The binder covers a helical patch near the C-terminus of a bacterial DUF559 domain-containing protein, where a tryptophan, valines and glycines lie between charged and polar residues.

Target sequence: MRKTKNYFALPFNPELKQRARKLRQAGNLSEVLLWNQIKKKQLLGLDFDRQKIIGNYIVDFYCAELKVALEIDGESHINKAEYDARRDAYLKSLGLTVIHVTDEDVKRNLAGVMVWLEGHVALKK

Starting binder: QDEDDDEQARIFKRMVEHSGLTAEELRAMIEVLRRRLRKGSEQSPAFLRRLIRIVEEGLARVLAQ

Structure prediction before any mutation:
Amino acid sequence: MRKTKNYFALPFNPELKQRARKLRQAGNLSEVLLWNQIKKKQLLGLDFDRQKIIGNYIVDFYCAELKVALEIDGESHINKAEYDARRDAYLKSLGLTVIHVTDEDVKRNLAGVMVWLEGHVALKK
Amino acid sequence: QDEDDDEQARIFKRMVEHSGLTAEELRAMIEVLRRRLRKGSEQSPAFLRRLIRIVEEGLARVLAQ
């Protein structure tokens, strides 16, 4: 029996490795703000990975224990509506729950976002 | 500082009033804020009570529907 392994291995597109690395290094404002609130298990003791490659998508934050993806919805929302719908459908088909917060809410109302997230039913163990 | 609290409360109220939150979500937010008040947090007790009142008012509005 193996110890300390990830039982929830997910498909990933290796061609996205460099893009995921660049996104982690660049760190846009809302991602940095939210990461500073959830890193080091600060949110309900949950461990999140940043810029997780899952299939052909890069997910902002991922909690493997609960199979939850946490996404910050960006400014280009109108032109990406169909892409975002396919993205959500794909992630859900893998058994993931997807939580969305807006870039504006993270930047302007981070305290409110954290209160809402801390009470979110999908983050209950 | 103090004006930051006023601005944050106003923004928080906008979220509570305009994000389509369900009664269940609003109740969960009240529970989170009350837990922070009991356990202590970076936010002052006065500010936390202000946020609780905002969410309670939002919950009352949703329940009146």

Nothing here is measured: the structures are computed, and every binding outcome is inferred from them. The binder has 65 residues, so every residue numbered above 100 belongs to the target.

The first design changes Ile11 to Lys and Arg36 to Met. Ile11, in the binder's first helix, rests against target Asn109, while Arg36, in the second, forms a salt bridge with Glu118. The pair is predicted to impair binding severely, and no reliable complex emerges. Methionine cannot keep the salt bridge, which may matter, but the lysine could share the blame.

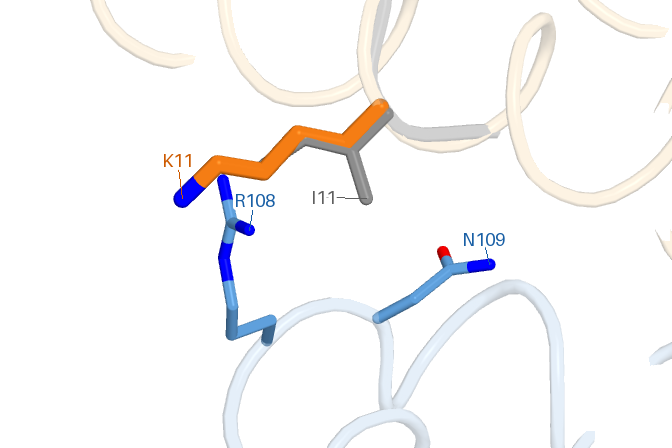
Ile11 to Lys near target Arg108 and Asn109, overlaid on the earlier pose, with the old side chain gray, the new one orange and target residues blue. These views use one predicted model apiece and draw its polar contacts as dashes; the discussion ignores those that don't recur across predictions.

Next come Leu21 to Tyr, Ala28 to Glu and Arg35 to Gln. Loop residue Leu21 grazes Trp116; in the second helix, Ala28 sits against Gly119 and Arg35 pairs with Glu118. This design is expected to be a much weaker binder. Its placement is uncertain, but adding an acid and removing a positive charge near Glu118 plausibly creates repulsion.

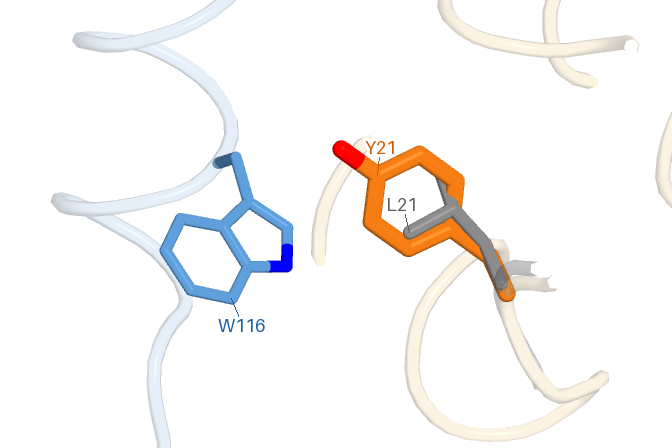
Leu21 to Tyr beside target Trp116, overlaid on the earlier pose.

Phe12 to His and Glu25 to Met replace a first-helix ring lying on Gly112 and a second-helix hydrogen bond to Trp116. Predicted binding is badly impaired, with no dependable pose. Glycine leaves the target's backbone exposed, and the smaller, more polar histidine may cover it poorly, although the lost hydrogen bond could also count.

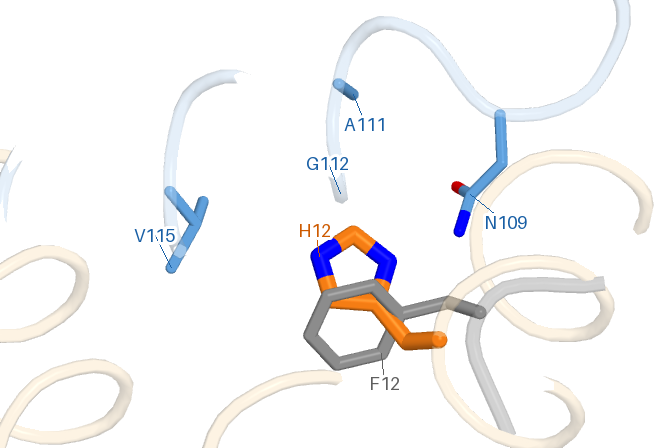
Phe12 to His near target Gly112 and Val115, overlaid on the earlier pose.

Val32 to Ile alters a second-helix contact with Val115 and Glu118, and the accompanying Arg36 to Leu replaces a salt-bridge partner of Glu118. A far weaker binder is expected. There is no trustworthy complex to inspect, so the missing charge and crowding by isoleucine both remain possible causes.

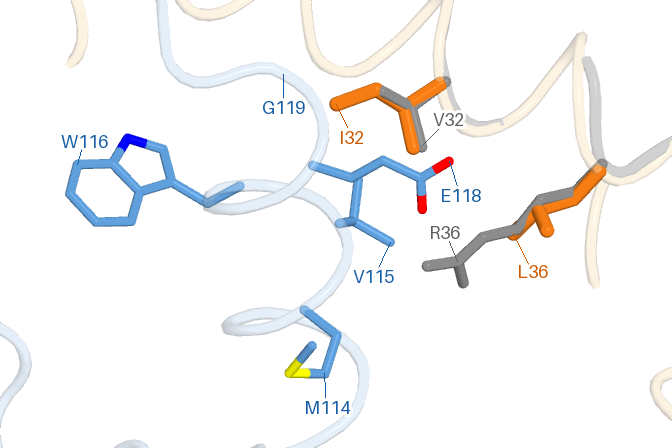
Val32 to Ile and Arg36 to Leu near target Val115 and Glu118, overlaid on the earlier pose.

Still working from the starting binder, the next design has Glu7 to Arg, Ile11 to Arg and Ala28 to Asn. Glu7 has no lasting target contact, Ile11 touches Asn109, and Ala28 touches Gly119. Together they are predicted to improve binding, making this the best design so far. Arg11 lies along Arg108 and Asn109 and hydrogen bonds to the Arg108 backbone, while Asn28 keeps the Gly119 contact and bonds to its backbone. Arg7 stays unengaged. Polar anchors at both ends of the patch probably help, though neither is tested alone.

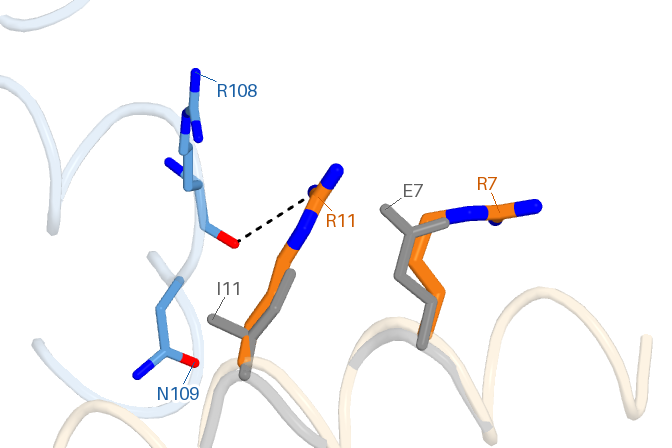
Ile11 to Arg and Glu7 to Arg, with target Arg108 and Asn109.

On that background, Arg11 to Val, Phe12 to Tyr and Val32 to Asp change the residues meeting Arg108 and Asn109, Gly112, and Val115 and Glu118, respectively. The result is expected to be a much weaker binder and cannot be placed reliably. Aspartate would put an acid beside both nonpolar Val115 and acidic Glu118, and valine cannot reproduce the arginine's hydrogen bond.

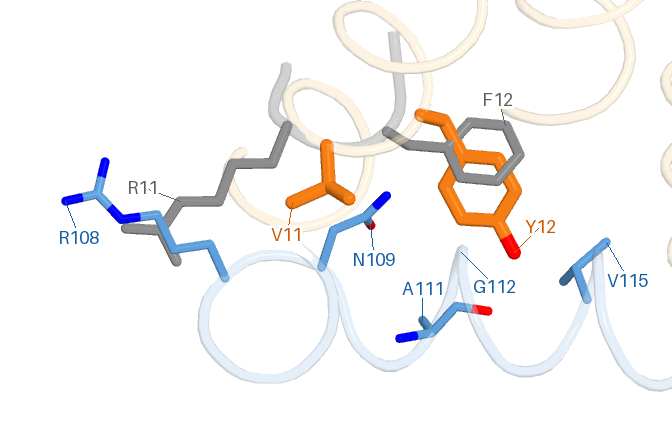
Arg11 to Val and Phe12 to Tyr near target Arg108, Asn109 and Gly112, overlaid on the earlier pose.

Another design pairs Arg11 to Phe, at the Arg108 backbone contact, with Met29 to Ile, where the second helix nestles against Val115 and Trp116. This is predicted to impair binding greatly, leaving no convincing pose. Phenylalanine offers no side-chain hydrogen bond, and branched isoleucine may fit less well than flexible methionine.

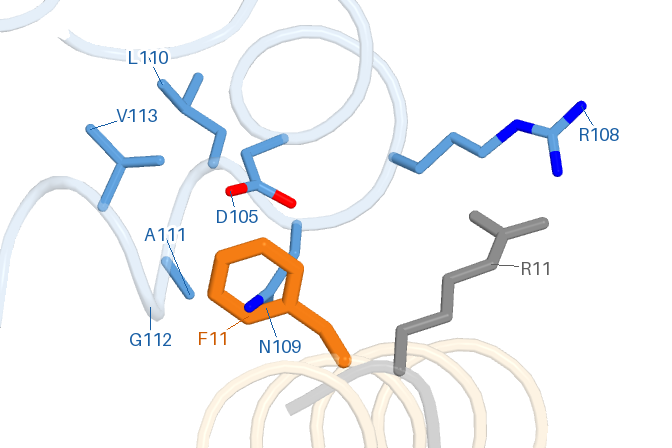
Arg11 to Phe near target Asp105, Arg108 and Asn109, overlaid on the earlier pose.

Arg11 to Val and Met29 to Arg revisit those same contacts, joined by Leu21 to Ala at the fringe of Trp116. The expectation is a far weaker binder. No pose is dependable, but burying a charge against Val115 and Trp116 would probably be costly.

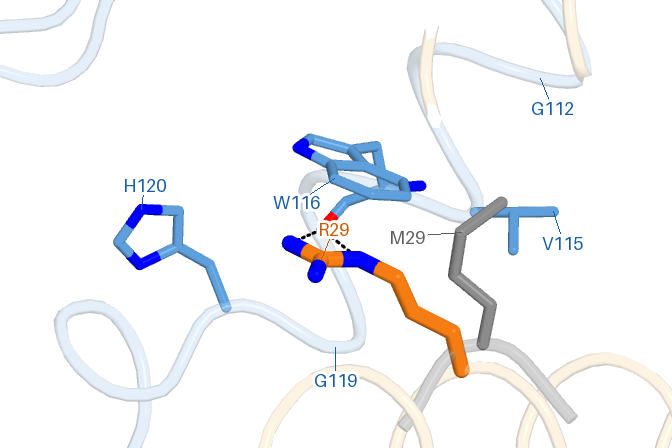
Met29 to Arg near target Val115, Trp116 and Gly119.

Asp4 to Gln, in the first helix, and Ile52 to Leu, in the third, involve residues with no consistent target contact. They are predicted to improve binding, and both carry forward. Neither new residue engages the target, yet Arg11 gains a salt bridge with Glu104, Glu24 meets Val121, and binder Arg14 is no longer close to the like-charged Arg108. A subtle shift in the binder's seating is possible, but the contacts do not explain how it arises.

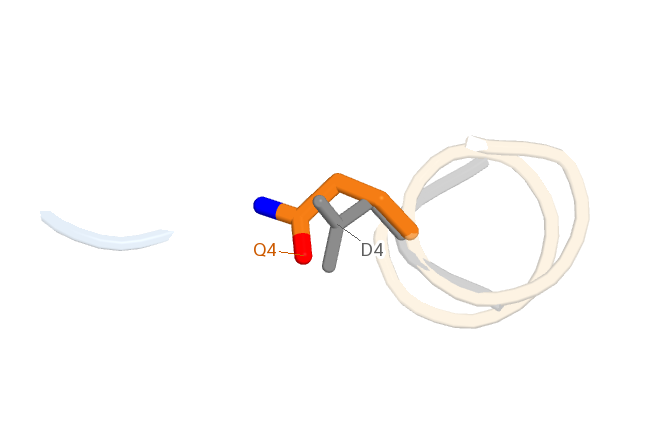
Asp4 to Gln, with the old binder overlaid on the new pose and no target residue close enough to draw.

Now Arg11 to Gln, Met15 to Glu and Arg36 to Pro arrive together. Arg11 pairs with Glu104 and Asp105, first-helix Met15 covers Gly112, Val113 and Trp116, and Arg36 pairs with Glu118. A severe impairment of binding is predicted, with no credible complex. Likely causes include lost salt bridges, an acid on a nonpolar surface and a proline disrupting the second helix.

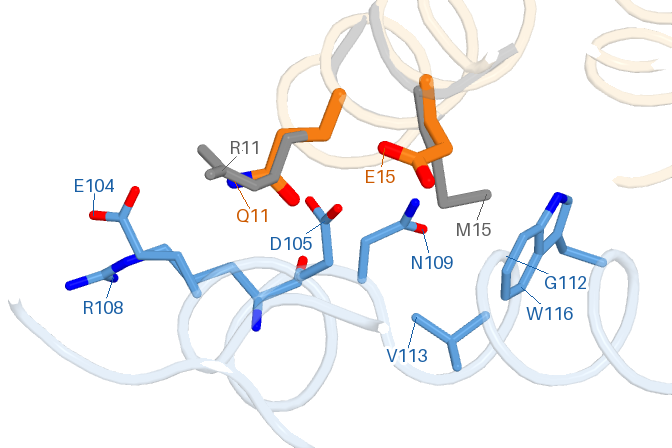
Arg11 to Gln and Met15 to Glu near target Glu104, Asp105 and Trp116, overlaid on the earlier pose.

Asp6 to Ala changes a first-helix residue without a stable target contact, while Leu21 to Pro changes the loop residue now resting on Trp116. This is expected to be a stronger binder and becomes the best design so far. Neither new residue holds a target contact, but Ser19 now hydrogen bonds to Trp116, Gln8 bonds to the Arg108 backbone, and Met15 reaches Asp105. Proline may shape the loop favorably, and alanine may steady the helix.

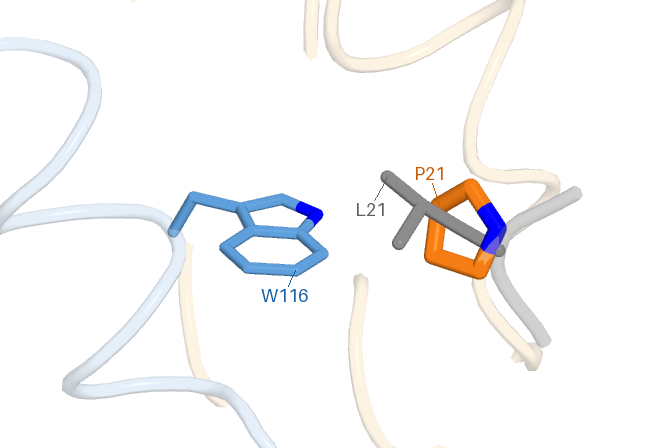
Leu21 to Pro, with target Trp116.

The following design carries Gln8 to Tyr, Arg11 to Asp and Met29 to Trp. The old residues supply the Arg108 backbone bond, the bridges to Glu104 and Asp105, and contact with Val115 and Trp116. The substitutions are predicted to impair binding sharply. Tyr8 contacts Arg108 and Asn109, and Asp11 pairs with Arg108 but sits near the like-charged Asp105. Trp29 bonds to the Trp116 backbone and leaves Val115, while Ser19 loses Trp116. Repulsion and disturbed central packing may outweigh the new contacts.

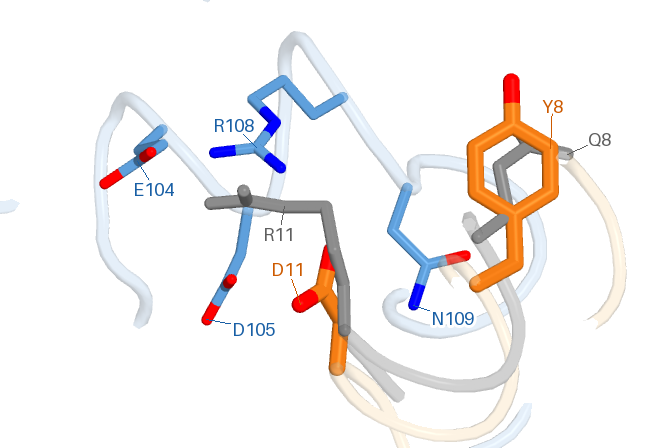
Arg11 to Asp and Gln8 to Tyr, with target Glu104, Asp105, Arg108 and Asn109.

Phe12 to Leu and Leu33 to Met are both nonpolar exchanges. Phe12 covers Gly112 and Val115, and Leu33 meets Val115 from the second helix. This design is expected to be a far weaker binder. Its position on the target is unresolved, but greasiness alone seems insufficient here, and the flat ring at 12 or the leucine's shape at 33 may matter.

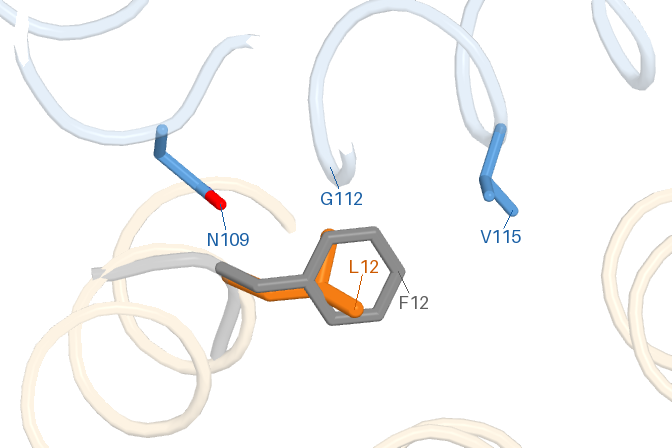
Phe12 to Leu, with target Asn109, Gly112 and Val115.

Arg11 to Tyr replaces the partner of Glu104 and Asp105, alongside Glu56 to Gln in the third helix, off the interface. Predicted binding is essentially unchanged, and neither substitution is kept. Tyr11 lies against Glu104 and Arg108 and hydrogen bonds to the latter, while Gln8 loses its backbone bond. The new contacts, plus relief of repulsion between two arginines, may offset the lost salt bridges.

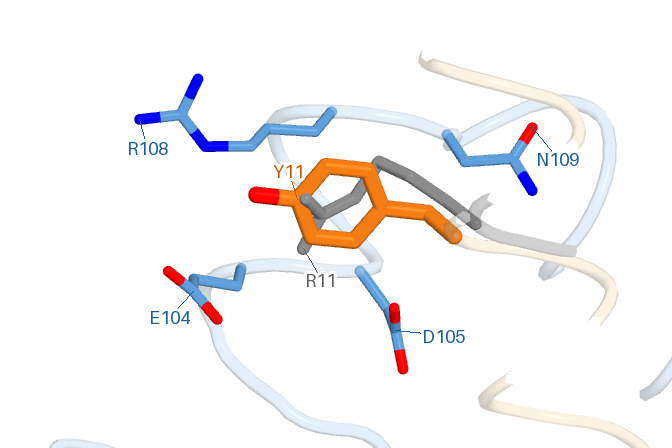
Arg11 to Tyr, with target Glu104, Asp105, Arg108 and Asn109.

Val16 to Gln changes a first-helix residue that brushes Trp116, and Glu25 to Lys changes one that now hydrogen bonds to His120 and the Val121 backbone. Together they are predicted to impair binding. Gln16 makes no lasting contact, and Lys25 rests on Trp116 with neither hydrogen bond. Losing those bonds is a plausible cause, though the glutamine may contribute.

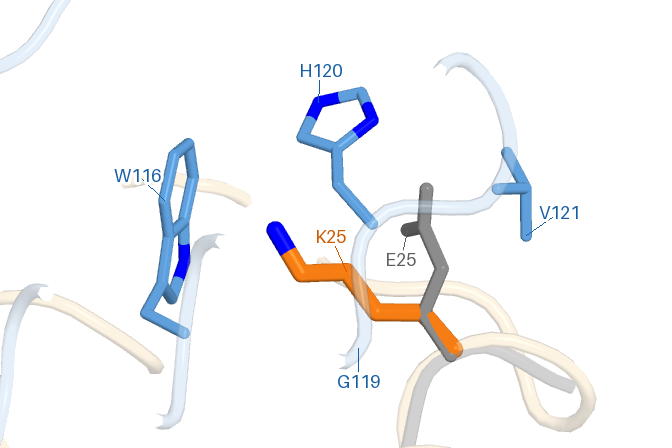
Glu25 to Lys, with target Trp116, His120 and Val121.

Arg11 to Tyr returns with Phe12 to Asp and Leu51 to Phe. Arg11 bridges to Glu104 and Asp105, Phe12 lies over Gly112 and Val115, and third-helix Leu51 has no regular target partner. A much weaker binder is expected, and no reliable complex forms. Since Tyr11 is tolerated in another design, suspicion falls on the acid facing a nonpolar surface, although Phe51 could also disturb the fold.

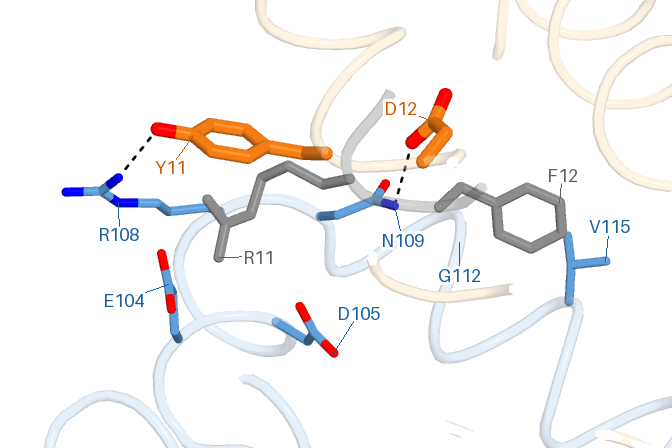
Arg11 to Tyr and Phe12 to Asp, with target Glu104, Arg108, Gly112 and Val115.

The best design overall carries Asp4 to Gln, Asp6 to Ala, Glu7 to Arg, Ile11 to Arg, Leu21 to Pro, Ala28 to Asn and Ile52 to Leu. It is expected to be a far stronger binder than the starting one, and its interface is predicted with confidence.

Final binder: QDEQDARQARRFKRMVEHSGPTAEELRNMIEVLRRRLRKGSEQSPAFLRRLLRIVEEGLARVLAQ

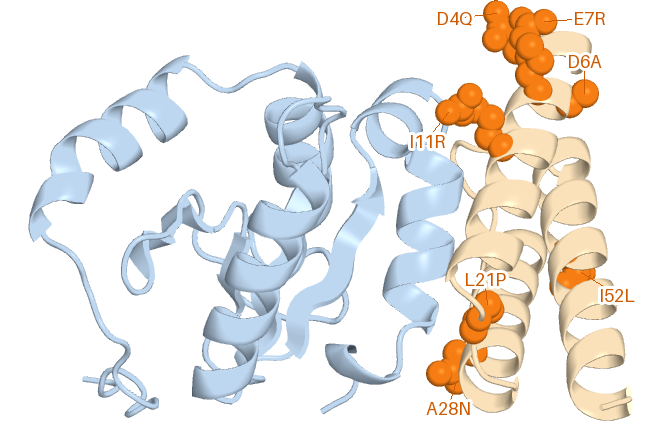
The whole final complex, with the target pale blue, the binder pale orange and side chains that differ from the start as orange spheres.

The predictions favor a closely fitted nonpolar center, with Phe12, Met15, Met29 and Leu33 covering target Gly112, Val113, Val115 and Trp116, and Val32 alongside. Around it they favor charged and polar anchors: Arg11 facing Glu104 and Asp105, Arg36 facing Glu118, and hydrogen bonds from Gln8, Ser19, Glu25 and Asn28. Position 11 seems to suit a long side chain that can hydrogen bond, since tyrosine appears to serve about as well as arginine. Substitutions outside the contact surface can also help. Because every design changes several residues at once, the warnings are inferences: avoid charges in the center, reshaping Phe12 or Met29 even conservatively, removing Arg36, and reversing the charge at 11 or 25.